User: The target is a DUF6894 domain-containing protein from Shinella: MERYYFKIQDQDGVLQPDRGFEFADMEKAKDEARTLLAEMAIDGLPNEPVDSISVELQDANRVPIVTFRLVLEAIPHGAQEV

The starting binder is a nanobody: EVQLVESGGGVVQPGGSLRLSCAASGFTFIVLYEYWYRQAAGIERELIARITDDGKTRYVDSVKGRFTISRDNSENTMYLQMNSLRAEDTGLYYCAKLVFDEERNTFPRIWGQGTLVTVSS

The predicted pose of the binder on its target:
């Protein structure tokens, strides 16, 4: 078991739990970070092209490893912008 | 295991108020987010309010100014104060929490069974 930390961001701001989370390895930690990002999307997608939701995975020393980010883009085709 | 139990639903006249409670029992997970949802007949379940671990709140437009989500950390209890109720607020109200399950090392969303709110004259 290895210890990891999360930094979570959405339209309401940043949530960074003070405690670490134990996973068997980094790949499992990444899998759970992606699952957490998907759960946040159930709360609502970003409303604007620049809005995003993210989950940053950090190592035991709180050094960033990777950030998983979800961005919603509306790309109009042949029409004026809304 | 952790169970969520809603209470406080009932029948109320338009313009009335209700306060829903969501009590957690069993061992405590680490809670990240807490929610209220509602489901009217023939409609998919709708998120109506969220409170973060640090107390920030978010509401859908249809309940802003009328509903207030809050929690009592010492009692593992979350509340929804519903004022100025309307007929369209009728539905089954669920509490939910996004938590960390230390036994499985996962982030599940756990749900209550719902409490019925009926707004009618």
């Amino acid at each position: 078991m290895e210890r990891y930390y999360f930094k979570i961001q959405d339209q309401d701001g940043v949530l960074q739990p003070d405690r670490g989370f134990e996973f068997a390895d980094m790949e499992k930690a990444k899998d759970e970070a992606r699952t957490l990002l998907a759960e946040m999307a159930i709360d609502g997608l970003p409303n604007e092209p620049v809005d995003s939701i993210s989950v940053e995975l950090q190592d035991a020393n709180r050094v960033p490893i990777v950030t998983f980010r979800l961005v919603l883009e509306a790309i109009p085709h042949g029409a004026q912008e809304v | 295991e952790v169970q969520l139990v809603e209470s406080g639903g009932g029948v109320v006249q338009p313009g009335g108020s209700l306060r829903l409670s969501c009590a957690a029992s069993g061992f405590t997970f680490i809670v990240l987010y807490e929610y209220w949802y509602r489901q009217a007949a023939g409609i998919e379940r709708e998120l109506i309010a969220r409170i973060t671990d640090d107390g920030k709140t978010r509401y859908v437009d249809s309940v802003k100014g009328r509903f207030t989500i809050s929690r009592d950390n010492s009692e593992n209890t979350m509340y929804l104060q519903m004022n100025s109720l309307r007929a369209e607020d009728t539905g089954l109200y669920y509490c939910a929490k996004l938590v960390f399950d230390e036994e499985r090392n996962t982030f599940p969303r756990i749900w209550g069974q719902g409490t019925l709110v009926t707004v009618s004259s």

Where does it sit?

Advisor: It covers target strands and a helix, where Phe6, Leu15, Phe21, Phe23 and Leu36 offer hydrophobic surface and Asp10, Asp12, Glu39 and Asp43 supply negative charge. All structures and outcomes here are computed predictions, not measurements. Numbering is sequential along each chain, without an antibody scheme.

User: Does Phe107→Leu give the binder better affinity than the starting design?

Advisor: No, poorer predicted affinity. In CDR3, Phe107 rests against target Phe6, Phe21, Glu32 and Leu36. The mutant cannot be placed reliably, so leucine's contacts are unknown.

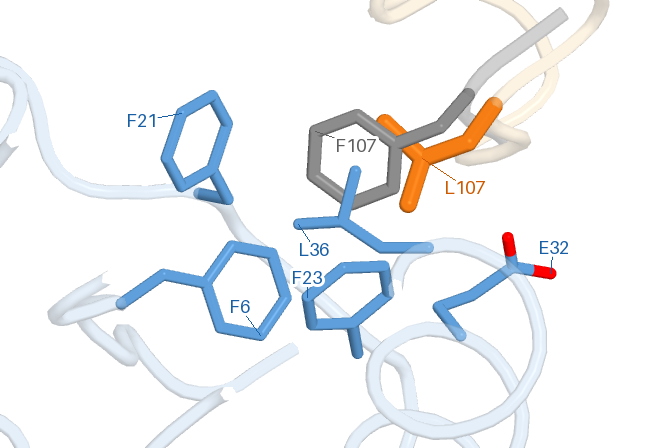
Phe107→Leu, with the old side chain gray, the new one orange, and target Phe6, Phe21, Phe23, Glu32 and Leu36 blue. In every panel, a dashed line is a polar contact in that particular model; the text follows the consensus of the predictions, so the two can differ.

User: Is the Arg50→Asn mutant a stronger or weaker binder?

Advisor: Weaker, as modelled. This CDR2 arginine forms salt bridges with target Asp10, Asp12 and Asp43. Asparagine holds no lasting contact, probably lacking both the reach and the charge.

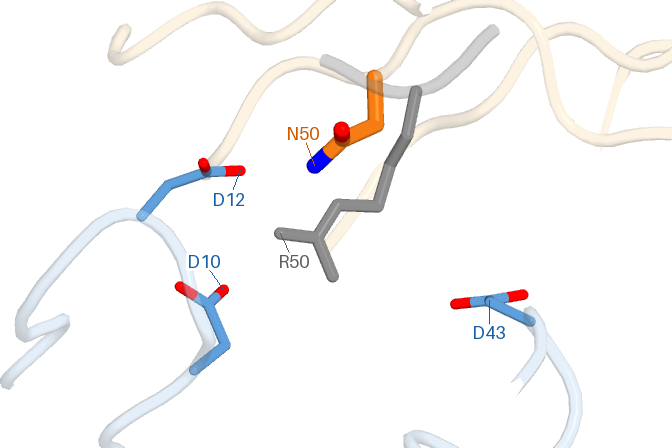
Arg50→Asn with target Asp10, Asp12 and Asp43.

User: Is Arg109→Lys beneficial, detrimental or neutral?

Advisor: Detrimental, by prediction. In CDR3, Arg109 pairs with target Glu39 and Asp43 and hydrogen-bonds to the Glu39 backbone. Lysine keeps only Asp43, suggesting that charge cannot replace arginine's branched, hydrogen-bonding tip.

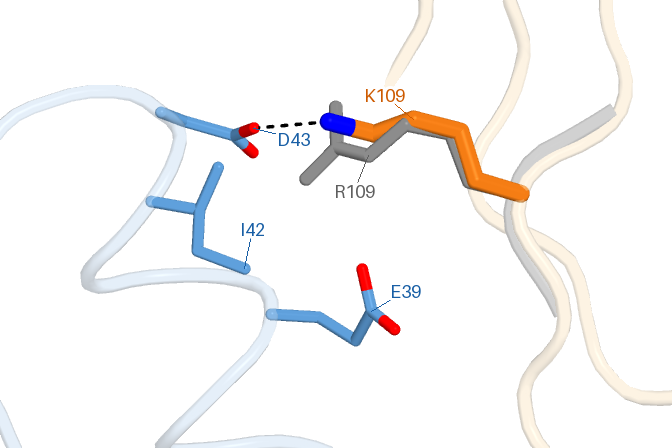
Arg109→Lys with target Glu39, Ile42 and Asp43.

User: Does Leu98→Arg improve affinity?

Advisor: No, predicted affinity falls. CDR3's Leu98 touches target Glu39, and arginine adds salt bridges to Glu39 and Asp43. However, binder Arg109 loses Glu39 and binder Arg50 loses Asp43, so the newcomer seems to compete for acids already paired.

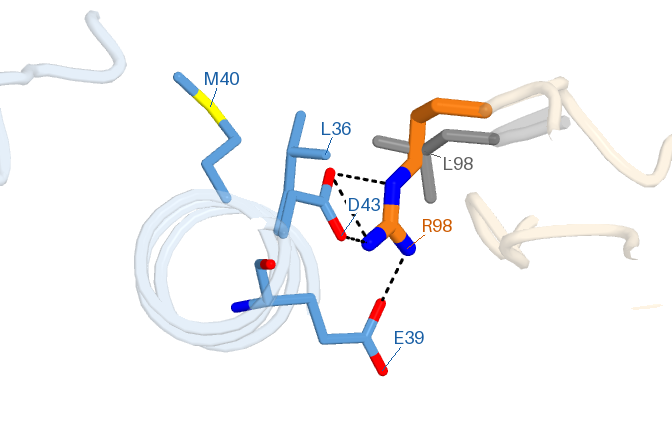
Leu98→Arg with target Leu36, Glu39, Met40 and Asp43.

User: Is Asn105→Ser stronger or weaker?

Advisor: Much stronger in the prediction, and it becomes the working design, the base for subsequent substitutions and comparisons. This CDR3 position still touches target Phe23 and gains a hydrogen bond to the target's Glu22 backbone. The small hydroxyl plausibly fits better against that strand.

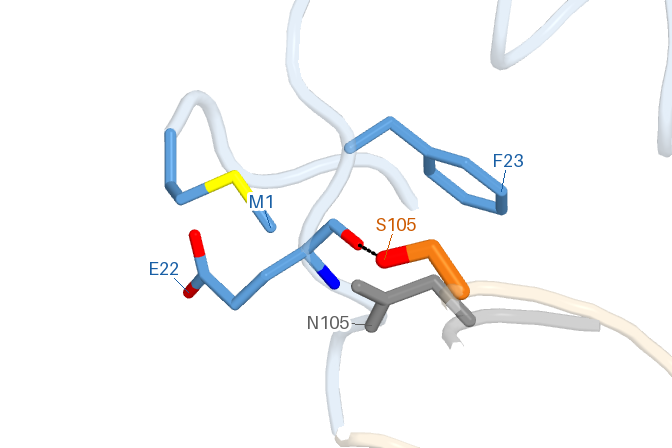
Asn105→Ser with target Met1, Glu22 and Phe23.

User: Which label fits Tyr33→Trp?

Advisor: Strongly detrimental, as computed. In CDR1, tyrosine touches target Leu15, while tryptophan also reaches Ile8 and Met40. Elsewhere, binder Ile30 loses target Phe21 and binder Phe107 loses target Leu36. The bulkier ring may gain local packing at the expense of the wider fit.

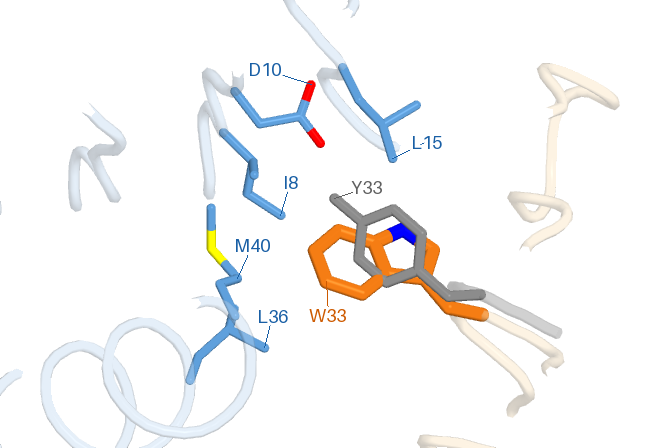
Tyr33→Trp with target Ile8, Leu15 and Met40.

User: Does Arg58→Gln give better affinity than the working design?

Advisor: No, poorer expected affinity. CDR2's Arg58 forms salt bridges with target Asp10 and Asp12 and a hydrogen bond to the Asp43 backbone. Neutral glutamine merely touches Asp12, suggesting that this acidic patch favors positive charge.

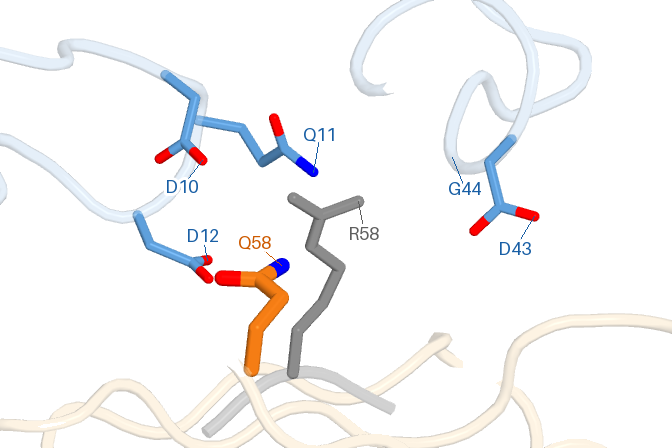
Arg58→Gln with target Asp10, Gln11, Asp12 and Asp43.

User: Does Thr52→Arg make a stronger or weaker binder?

Advisor: Stronger, by prediction, and it joins the working design. This CDR2 threonine has no persistent contact. Arginine pairs with target Asp10, lies against Asp12 and Leu15, and hydrogen-bonds to the Gly13 and Val14 backbones. Binder Arg58 gives up Asp10, but the new contacts apparently outweigh the losses.

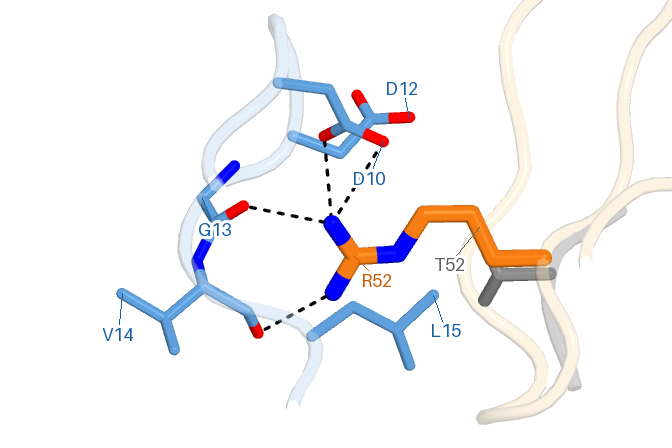
Thr52→Arg with target Asp10, Asp12, Gly13, Val14 and Leu15.

User: How would you label Phe107→Met?

Advisor: Detrimental in the model. Methionine retains target Phe6, Phe21 and Leu36, and its backbone hydrogen-bonds to Glu32. A flexible chain probably fills this aromatic patch less well than a flat ring. Binder Asp53 also nears target Asp18, a possible repulsion.

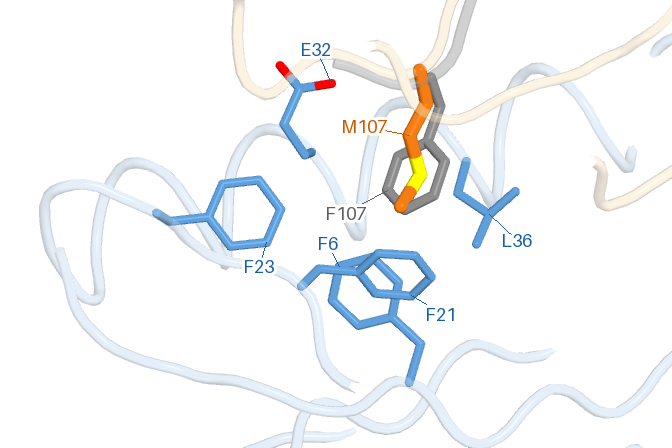
Phe107→Met with target Phe6, Phe21, Glu32 and Leu36.

User: Does Ile30→Val raise affinity?

Advisor: No, predicted affinity is about equal, and isoleucine stays. In CDR1 it touches target Arg19 and Phe21. The shorter valine keeps only Arg19, so this Phe21 contact appears dispensable.

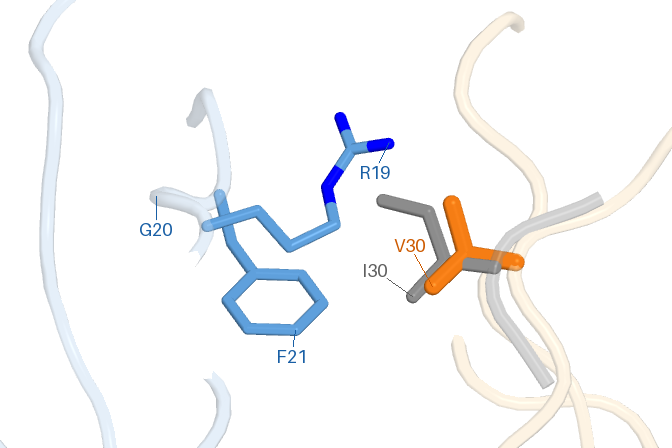
Ile30→Val with target Arg19, Gly20 and Phe21.

User: Is Ile30→Leu with Phe107→Asn stronger or weaker?

Advisor: Far weaker, as modelled. Leucine trades target Arg19 for Pro17, polar asparagine loses the ring's hydrophobic patch, and binder Ser105 lets go of target Glu22 and Phe23. Ring loss is a likely contributor, though neither substitution is isolated.

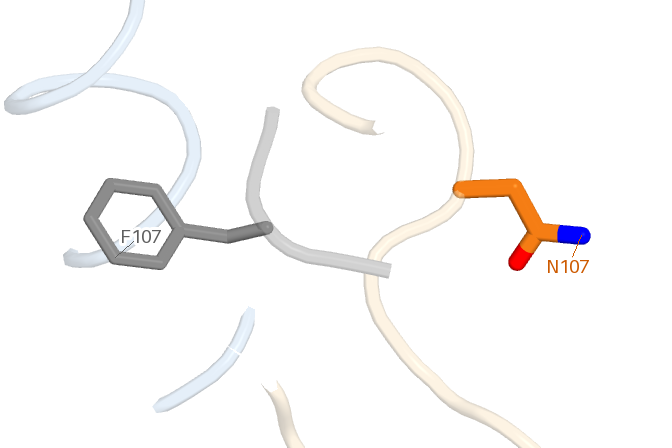
Phe107→Asn, with the old binder overlaid on the new pose.

User: Is Phe107→Lys beneficial, detrimental or neutral?

Advisor: Predicted to be detrimental. Lysine keeps none of the ring's contacts, and neighboring binder Ser105 and Thr106 lose theirs too. A charged tip seems ill suited to this patch, despite target Glu32 nearby.

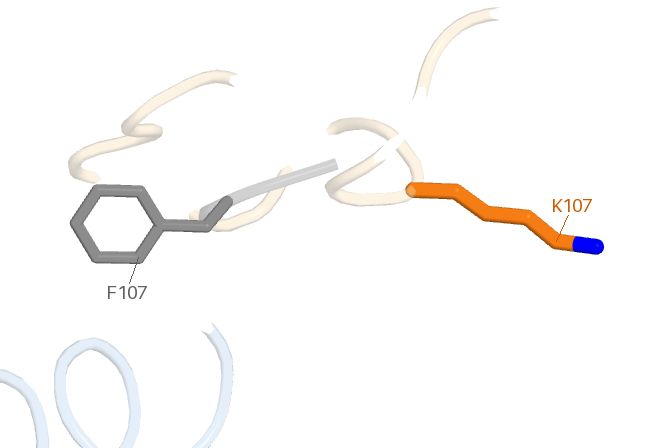
Phe107→Lys, with the old binder overlaid on the new pose.

User: Does Phe107→Gln with Arg109→Ala improve affinity?

Advisor: No, computed affinity is far poorer. The ring's packing and the salt bridges to target Glu39 and Asp43 vanish, and the binder shifts. Each substitution's share of the damage is unknown.

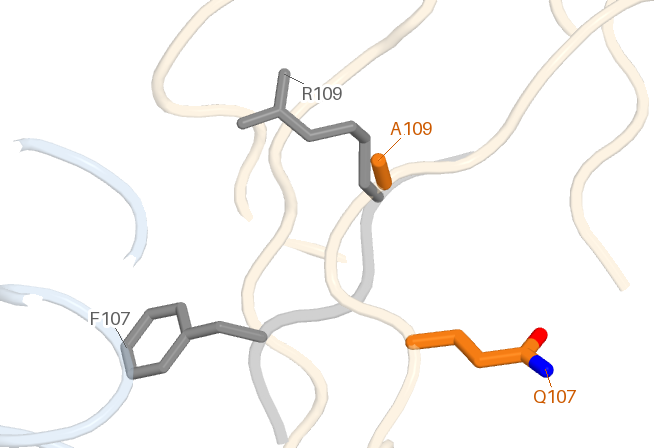
Phe107→Gln and Arg109→Ala, with the old binder overlaid on the new pose.

User: Is Leu32→Met with Asp53→Met stronger or weaker?

Advisor: Stronger in the prediction, and both enter the working design. CDR1's position 32 switches from target Leu36 to Phe21. In CDR2, Asp53 has no stable partner, whereas methionine lies against target Leu15 and Pro17. Added hydrophobic packing may explain the gain, but neither substitution can be credited alone.

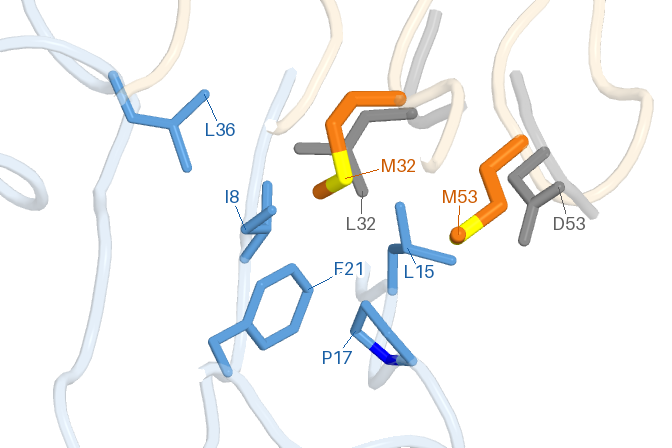
Leu32→Met and Asp53→Met with target Leu15, Pro17, Phe21 and Leu36.

User: Which label suits Tyr59→Arg?

Advisor: Neutral, as computed, so tyrosine stays. Neither side chain engages the target from this CDR2 position, and added charge presumably needs a partner to help.

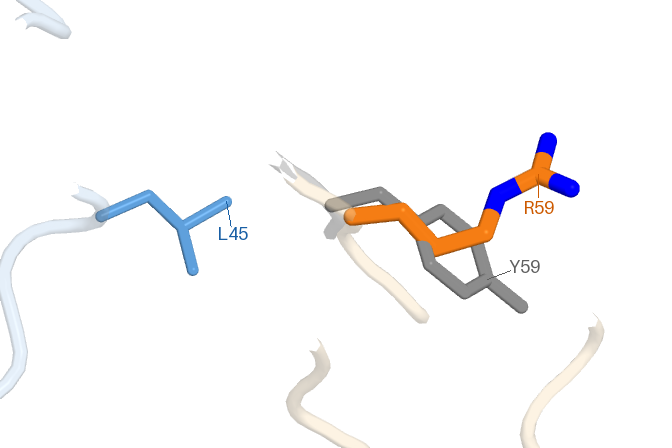
Tyr59→Arg with target Leu45.

User: Does Tyr59→Gly with Glu102→Asp give better affinity?

Advisor: No, much poorer predicted affinity. CDR3's Glu102 forms a salt bridge with target Arg19 that the shorter aspartate lacks, and the binder shifts. Position 59 has no steady contact either way, but glycine might loosen CDR2, so either substitution could be responsible.

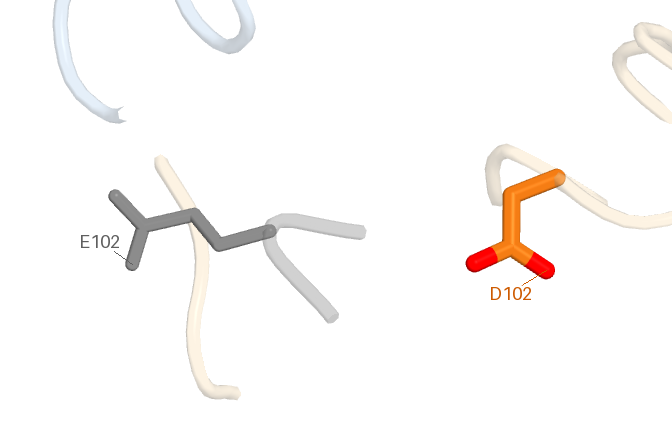
Glu102→Asp, with the old binder overlaid on the new pose.

User: Is Met32→Gly stronger or weaker?

Advisor: Far weaker, by prediction. Packing against target Phe21 disappears and the binder adopts a different pose, with glycine only grazing target Glu32, Leu36 and Glu39. A hydrophobic side chain here probably helps seat CDR1.

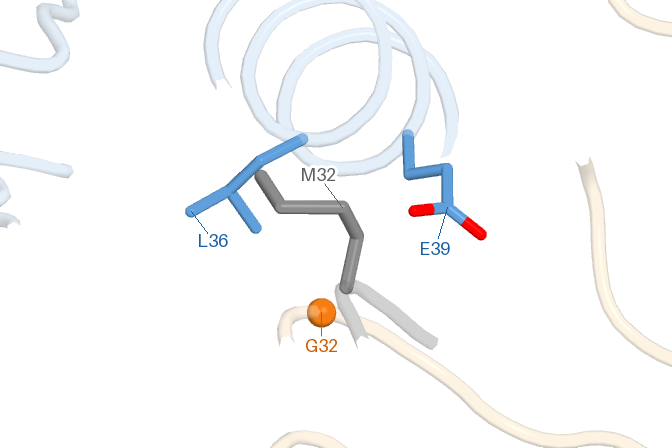
Met32→Gly with target Leu36 and Glu39, the old binder overlaid on the new pose.

User: Which design is best overall?

Advisor: The one carrying Leu32→Met, Thr52→Arg, Asp53→Met and Asn105→Ser, which has a confidently modelled interface and is predicted to bind far better than the start: EVQLVESGGGVVQPGGSLRLSCAASGFTFIVMYEYWYRQAAGIERELIARIRMDGKTRYVDSVKGRFTISRDNSENTMYLQMNSLRAEDTGLYYCAKLVFDEERSTFPRIWGQGTLVTVSS

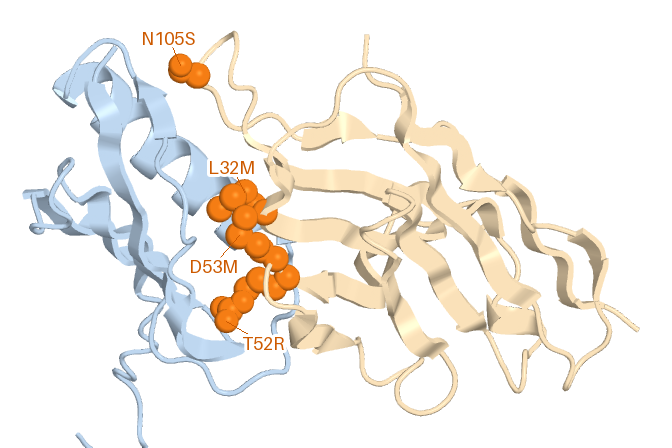
The final complex, with the target pale blue, the binder pale orange and the substituted side chains as orange spheres.

User: What does this target want from a binder?

Advisor: The predictions favor arginines at binder positions 50, 52 and 58 facing target Asp10 and Asp12, and at 109 facing target Glu39 and Asp43. Over the hydrophobic surface, they favor the ring of binder Phe107 above every replacement tried, along with methionines at 32 and 53, assessed as a pair. They also favor a small hydroxyl at binder position 105 beside the target's Glu22 backbone, and possibly the reach of binder Glu102 toward target Arg19.

They disfavor tryptophan's bulk at binder position 33, glycine at 32, and an arginine at 98 that appears to displace existing salt bridges. A new contact seems to help only when it outweighs what the rest of the interface gives up.